Editing a three-helix minibinder against an Imm33 domain-containing protein

The target is the immunity protein Imm33 domain-containing protein from Cobetia, possibly just one domain of it, and this is the sequence used: MVLSELQIAMCEKHDAEYKPCMLSEIAGVAIDTVGLQPIQGVRLEGVKGETGWYLWAGDYSDTDDFFKPVHLEHIDKFFPEVKSYLGLGAGYKFIIDDEGYEDVWYEGCS
The binder is an 81-residue minibinder, and it started out as: NKKKASKAEREEAERLLDEYEERFERLEKAGKISFMVYLYASQLISRGRRLLEDDTEDALAKAQVLVKLLRRAIEGAEAKN

Predicted starting complex, target first:
């Protein structure tokens, strides 16, 4: 199935409008957390060139360099599991793991 | 997903969310965690409370995942001091 079809299906599952990202846009990715569980994502309002997505696994950290800027075209290298969720708009959050756990919800950009 | 959760387990999850909300607030006011960590915790607590409005086993299981994440964050913050 084409990635856009997977993203649209995820949006339909959660009654969300489809808000796709461009592959050239940047997400914040906690590269050093690859391999940990669970995988978490938060989509904030993005500025031009940014998706608004912040993606990590395991424990959250607020150190200045926890999130690295990653062009979305490279996401497979770090978190291929998140791709179907990336069409969810600003205000959406998710937690997923490698055993089929999935929690997706909306909470205004706060 | 239509199965009802144990009342005792739901009540324990609620108690833990209340406890963690208070502990994160104290840590933030004491300068022991950043405002960003506090916001992260607050969002998980808010999600957990909404989940527990539903008395299903599925909602409880999700709330328990949030409680586990919150516990690790609290223990990490308190151990630093």
Everything I'll describe, structures and outcomes alike, was computed by a prediction model rather than measured, and real binding may differ.

The starting design was the first incumbent, meaning the best design so far. The first edit was Y40I + Q43E, both on the binder's middle helix. Once it was made, the binder was predicted to grip the target more loosely than the incumbent did. Y40 had hydrogen-bonded to the target's Q40 and packed on its W56 and Y60; I40 kept the packing but lost the hydrogen bond. Q43 had packed on the target's K93. E43 gained a salt bridge there, but also sat close to the target's E107, and that like-charge clash may have cost more than the bridge returned. The start remained the incumbent.

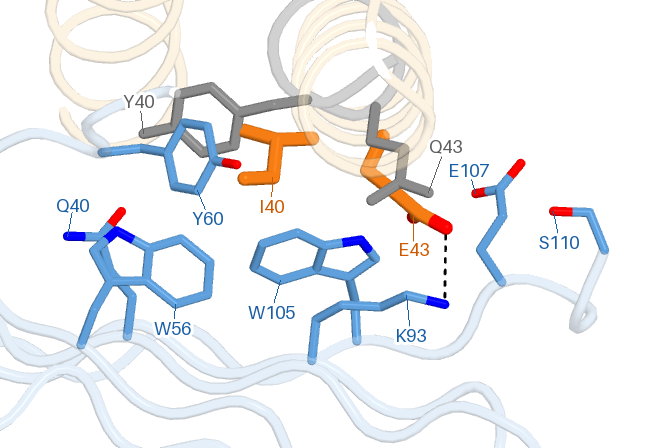
Close-up of Y40I + Q43E near the target's Q40, W56, Y60, K93 and E107, with the old side chains gray, the new ones orange and the target's residues blue. Throughout, dashed lines are the polar contacts of just the one model drawn; some don't hold up in repeat predictions, and the text doesn't count them.

Next came S46Y + L69S. My read on it: a large predicted loss in affinity. S46, on the middle helix, had hydrogen-bonded to the target's E107, and L69, on the third helix, had packed on its P38. The model gave no reliable placement for the edited binder, so contacts can't explain the loss. Still, we had swapped a small side chain for a bulky one and a greasy one for a polar one. The incumbent stayed put.

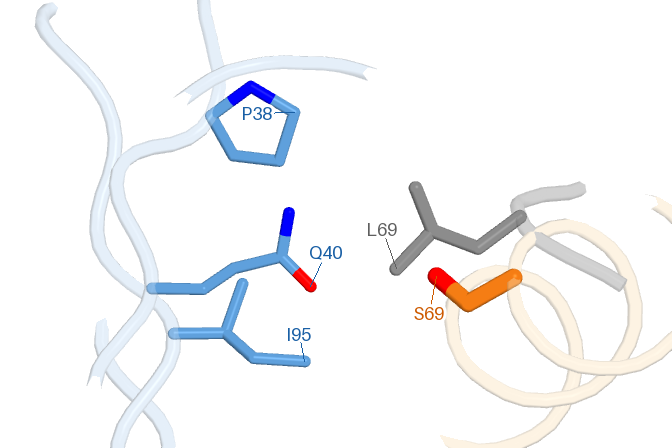
Close-up of L69S near the target's P38, Q40 and I95.

The following design carried R47N + L69I. Against the target, this form was predicted to perform far worse than the incumbent, which was kept. R47, on the middle helix, had made a salt bridge with the target's D103 and packed on W105. N47 still packed on W105, but had only a hydrogen bond to offer D103. I69 moved its packing from P38 to I95. Losing the positive charge opposite D103 is a plausible reason, though the two edits were never separated.

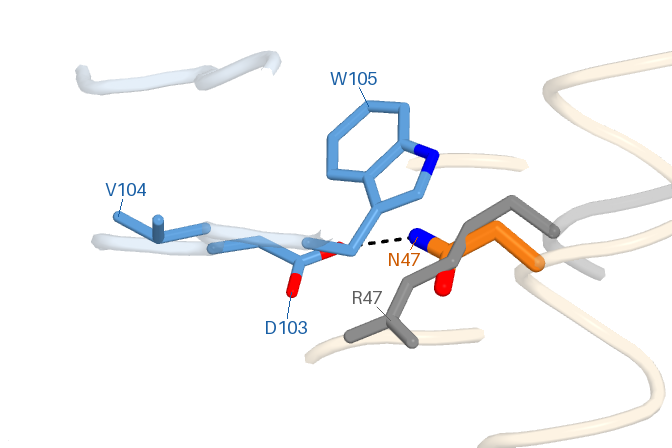
Close-up of R47N near the target's D103, V104 and W105.

Then K29E + R72N. This variant was predicted to engage the target about as strongly as the incumbent did, so nothing was carried forward. Position 29, on the first helix, had no steady target contact before or after. R72, on the third helix, had formed a salt bridge with the target's D59; N72 replaced it with a hydrogen bond and some packing. A neutral polar side chain seems to have been enough there.

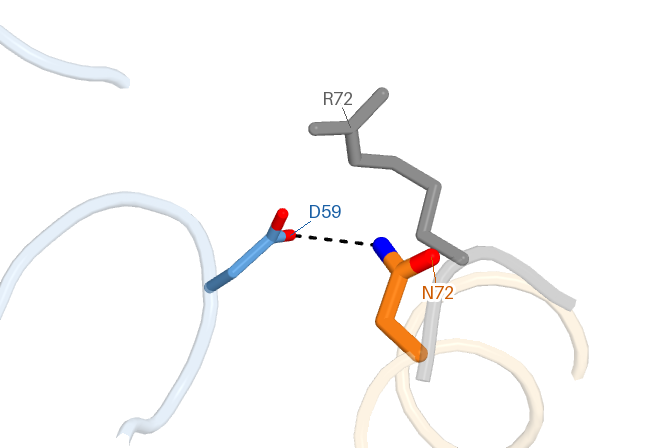
Close-up of R72N near the target's D59.

L44T + L69N came next. Once that edit was made, the binder was predicted to grip the target far more loosely than the incumbent did. L44 had only brushed the target's I95, and T44 had no steady contact. L69 gave up its packing on P38, while N69 hydrogen-bonded to D59. The whole pose shifted, too: Y40 lost its hydrogen bond to the target's Q40, and K62 lost its packing on Y101 and D103. Two greasy side chains had become polar, which may be why the old arrangement didn't hold. The incumbent survived.

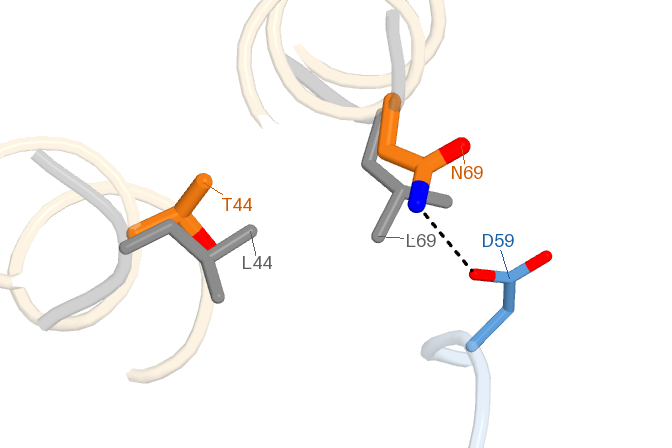
Close-up of L69N + L44T near the target's D59, with the old binder laid onto the new pose.

Now R47H + L66W. My read: a large loss in predicted affinity, and no change of incumbent. H47 kept a hydrogen bond to the target's D103 and packing on W105, but not the salt bridge. On the third helix, L66 had just grazed I95, whereas W66 packed on I95, D103 and W105. So the new tryptophan added contact without rescuing the design. Histidine usually carries little positive charge at neutral pH, which may have left D103 poorly answered.

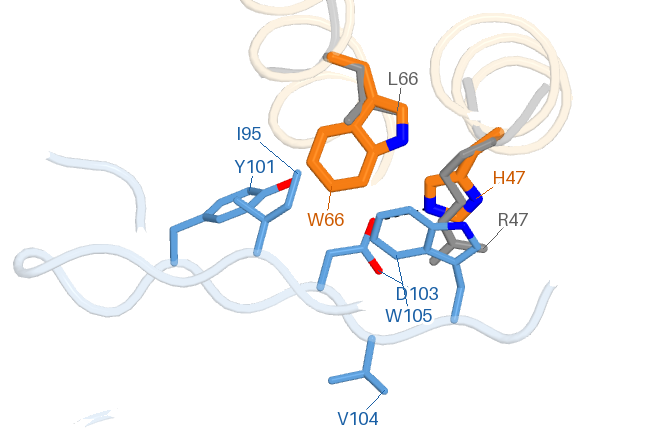
Close-up of R47H + L66W near the target's I95, Y101, D103 and W105.

The next edit was M36F + L66I. Against the target, this form was predicted to perform better than the incumbent, and it took over that role. M36, at the start of the middle helix, had made only slight contact with the target's Y60 and D62. F36 packed on Y54, W56, Y60 and F67. An aromatic ring suits that greasy, aromatic patch, which probably helped. I66 still made only light contact, with I95, D103 and W105, but its share of the gain can't be isolated.

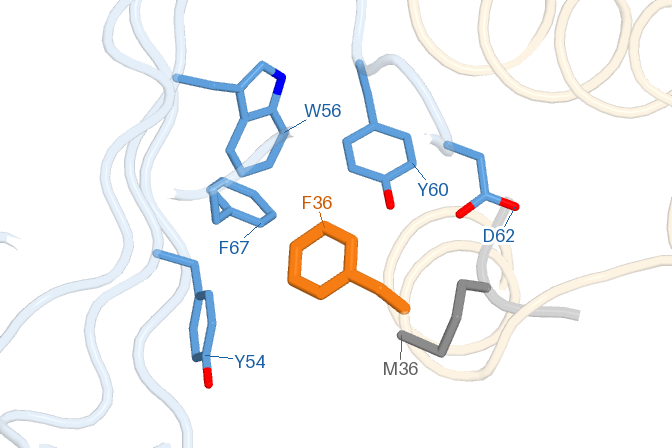
Close-up of M36F near the target's Y54, W56, Y60, D62 and F67.

Building on that, V37M + L39I changed two more residues on the middle helix. The variant was predicted to engage the target more strongly than the incumbent did, so it became the new one. M37 packed on the target's Y60 and D62, just as V37 had, and I39 touched L44 more lightly than L39 had. Meanwhile the neighboring F36 added packing on V42 and L44. That extra greasy contact may account for the gain, but we can't say which edit brought it about.

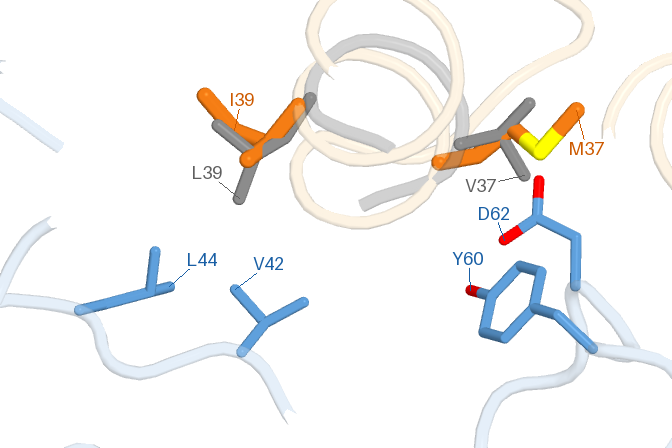
Close-up of V37M + L39I near the target's V42, L44, Y60 and D62.

K62M + R72K went to the third helix. Once it was made, the binder was predicted to grip the target about as tightly as the incumbent did, and the incumbent stayed. M62 packed on the target's Y101 and D103 as K62 had, and K72 kept both the salt bridge and the packing at D59. Methionine is long enough to preserve the packing without a charge, and lysine preserved the charge at 72.

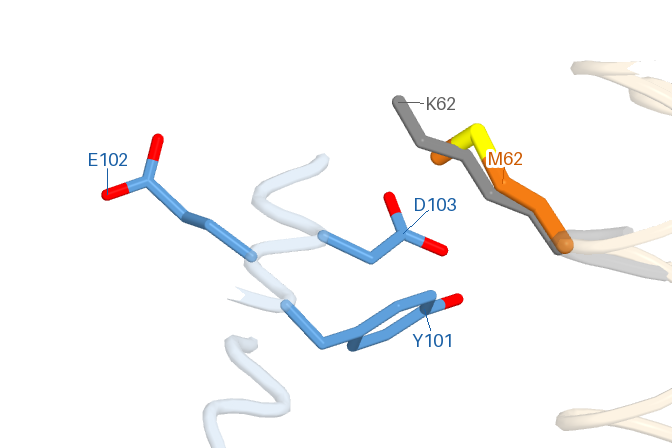
Close-up of K62M near the target's Y101, E102 and D103.

With I33R + R47F, my read was a large predicted loss in affinity, and the edit was dropped. Position 33, in the loop before the middle helix, grazed the target's D62 in both versions. F47 packed on D103 and W105, but the salt bridge with D103 was gone. Greasy contact apparently couldn't stand in for a positive charge facing an acid.

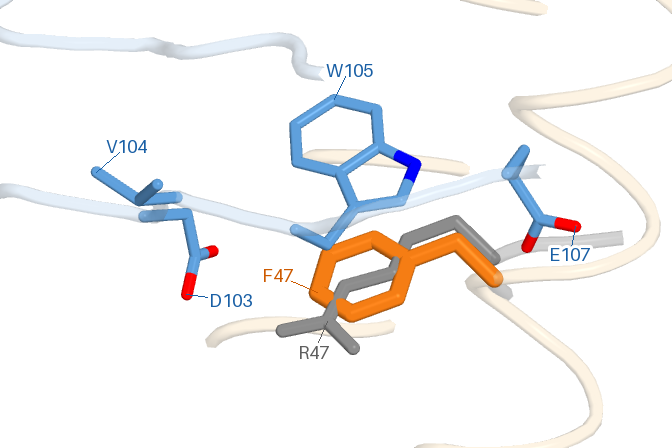
Close-up of R47F near the target's D103, V104, W105 and E107.

F36A + R72E tested two contact positions at once. Against the target, that form was predicted to perform far worse than the incumbent, which held its place. F36 had packed on V42, L44, Y54, W56, Y60 and F67; A36 reached only Y60. At 72, the salt bridge with D59 gave way to two negative charges close together. Lost greasy surface and charge repulsion could each have contributed, and this design doesn't divide the blame.

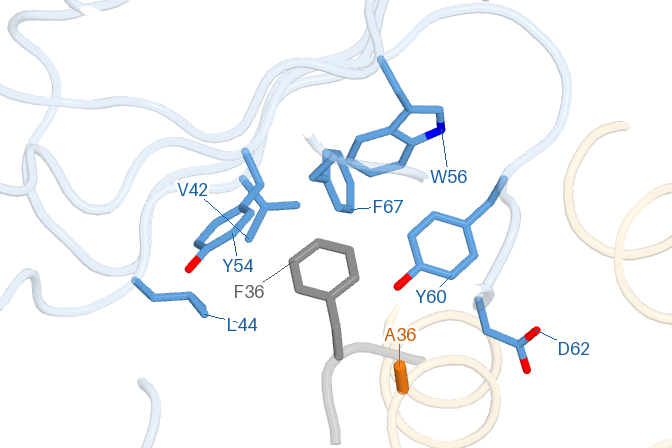
Close-up of F36A near the target's V42, L44, Y54, W56, Y60 and F67.

S34L + K80F followed, in the loop and near the end of the third helix. The variant was predicted to engage the target as strongly as the incumbent did, and wasn't adopted. S34 had hydrogen-bonded to the target's D62 through both its backbone and its side chain. L34 kept the backbone bond and packed on D62, T63 and D64. K80 had hydrogen-bonded to the backbone of D62, while F80 packed on T63. New packing may have offset the lost polar contacts.

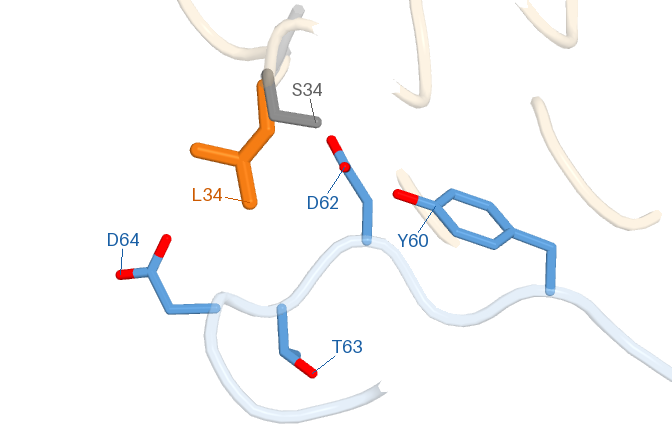
Close-up of S34L near the target's Y60, D62, T63 and D64.

Then M37I + R47M. Once this was made, the binder was predicted to grip the target far more loosely than the incumbent did, and the incumbent stayed. M37 had packed on the target's Y60 and D62, and R47 had bridged to D103 and packed on W105. The model offered no dependable pose for the variant, so there are no new contacts to reason from. Removing the charge at 47 is a likely contributor, but M37I came along with it.

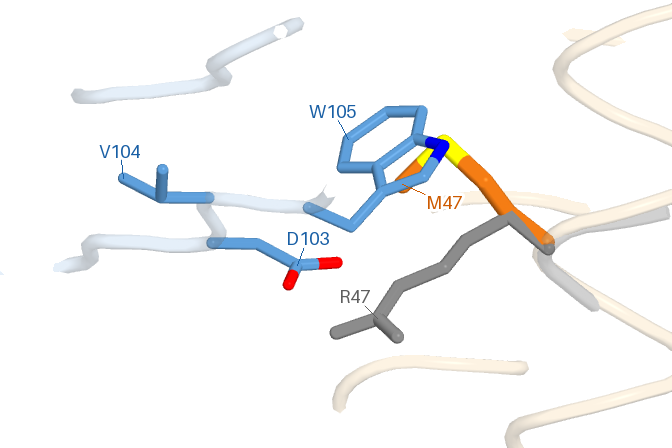
Close-up of R47M near the target's D103, V104 and W105, with the variant laid onto the earlier design's pose.

For F36Y + Y40I, my read was no real difference in predicted affinity, so the incumbent carried on. Y36 packed on only Y54 and F67, but added a hydrogen bond to Y54. I40 lost the hydrogen bond to the target's Q40, kept W56 and Y60, and picked up F67. Tyrosine is still aromatic and isoleucine still greasy, which may be why this patch tolerated the pair.

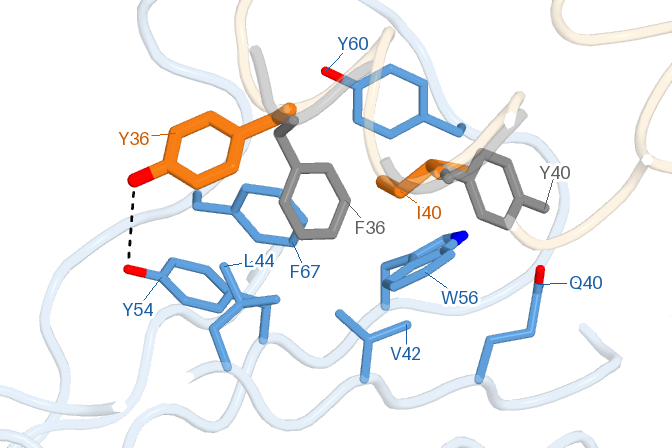
Close-up of F36Y + Y40I near the target's Q40, V42, L44, Y54, W56, Y60 and F67.

K32L + K80M was next. Against the target, this form was predicted to perform on a par with the incumbent, which we kept. Position 32, in the loop, grazed D62 either way. K80 gave up its hydrogen bond to the backbone of D62, and M80 made only light contact with D62 and T63. That hydrogen bond seems to have been dispensable.

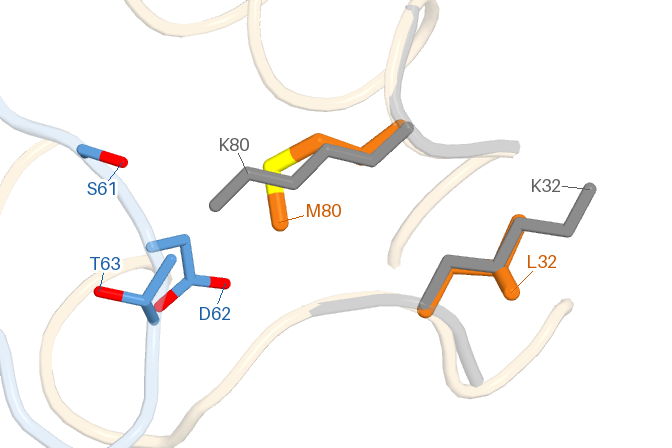
Close-up of K80M + K32L near the target's S61, D62 and T63.

R47K + K62A came after that. The variant was predicted to engage the target less strongly than the incumbent did, and went no further. K47 kept the salt bridge with D103 and the packing on W105, but A62 only grazed Y101 and D103, where K62 had packed. R50 also lost its hydrogen bond to the backbone of Y106. Alanine's short side chain may explain part of the loss, though the lysine can't be cleared.

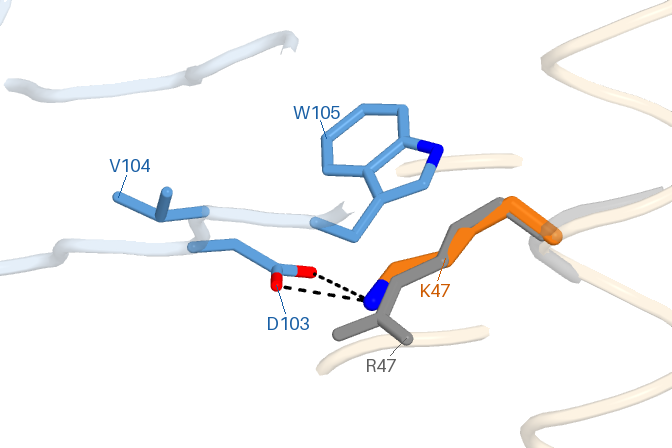
Close-up of R47K near the target's D103, V104 and W105.

Next, M37F + R50Q. Once it was made, the binder was predicted to hold the target about as tightly as the incumbent did, so the incumbent stayed. F37 packed on Y60 and D62 just as M37 had. Q50 had no steady contact, losing R50's hydrogen bond to the backbone of Y106. Another large greasy side chain evidently fit at 37, and the bond from 50 looked expendable.

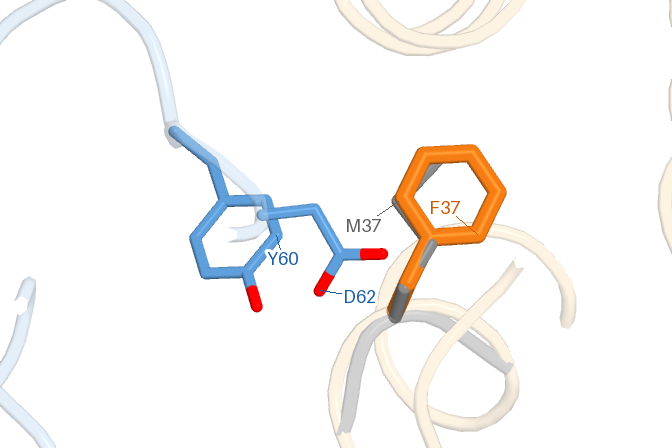
Close-up of M37F near the target's Y60 and D62.

On I33V + S34A, my read was no real difference in predicted affinity, and no new incumbent. V33 grazed D62 as I33 had. A34 lost the side-chain hydrogen bond to D62 but kept the backbone one, which may have been enough.

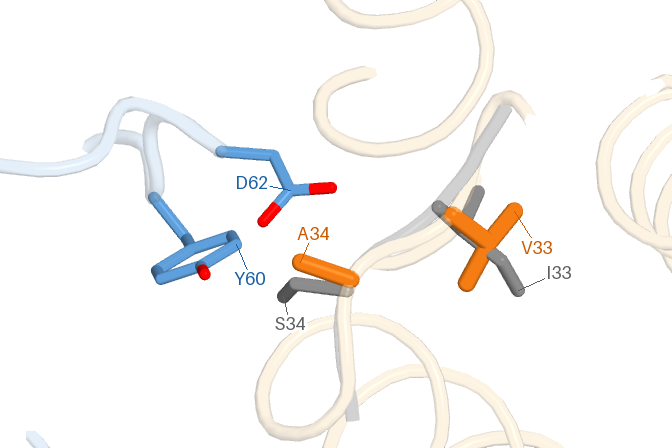
Close-up of S34A + I33V near the target's Y60 and D62.

The last edit was F36M + Q43M. Against the target, this form was predicted to perform about as well as the incumbent, which therefore stood. M36 packed only on Y54, a clear retreat from F36's broad contact. Q43 had packed on K93 and E107; M43 packed on V42, K93 and W105. The new greasy contacts at 43 may have made up for those lost at 36.

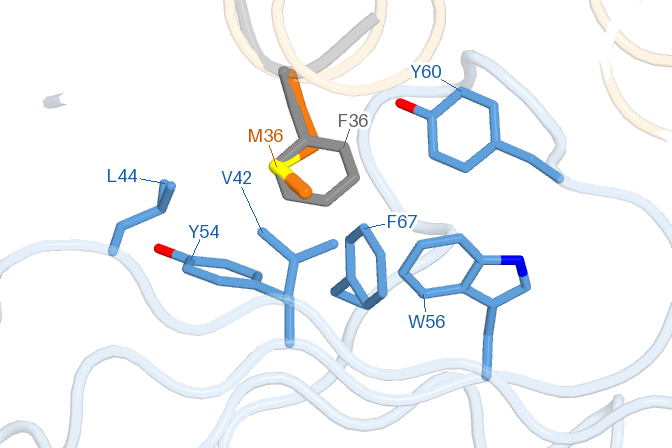
Close-up of F36M near the target's V42, L44, Y54, W56, Y60 and F67.

So the overall best was the start plus M36F + L66I + V37M + L39I, predicted to bind far better than the start did: NKKKASKAEREEAERLLDEYEERFERLEKAGKISFFMYIYASQLISRGRRLLEDDTEDALAKAQVIVKLLRRAIEGAEAKN

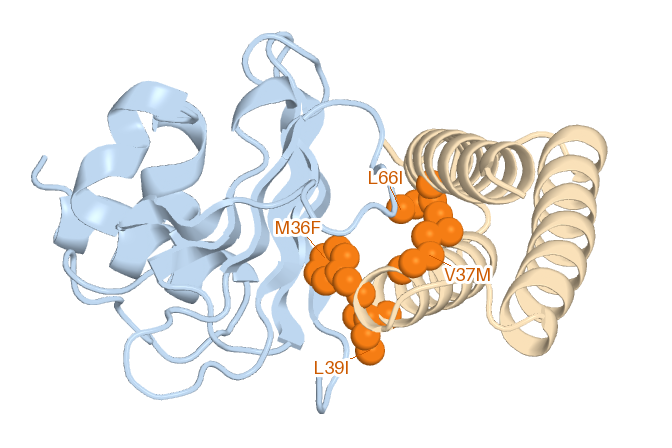
The whole final complex, with the target pale blue, the binder pale orange and the side chains that differ from the start as orange spheres.

What does this target want from a binder? The predictions favor a positive charge at binder position 47, facing the target's D103 and W105. Every neutral replacement there came with a large predicted loss, though always alongside a second edit. They favor a large greasy side chain at 36, ideally aromatic, against Y54, W56, Y60 and F67; tyrosine and methionine held even in their pairings, while alanine appeared in a far weaker design. At 37, methionine or phenylalanine suits Y60 and D62. Leucine looks best kept at 69, near P38, Q40 and I95, since all three replacements sat in much weaker designs, again never alone.

At 72, facing D59, use a positive or neutral polar side chain and avoid an acid. Avoid an acid at 43 too, close to E107; glutamine or methionine looks safer. At 62, a long side chain seems preferable to alanine. Positions 34, 50 and 80 appear more forgiving, so their hydrogen bonds are probably not what holds this predicted interface together.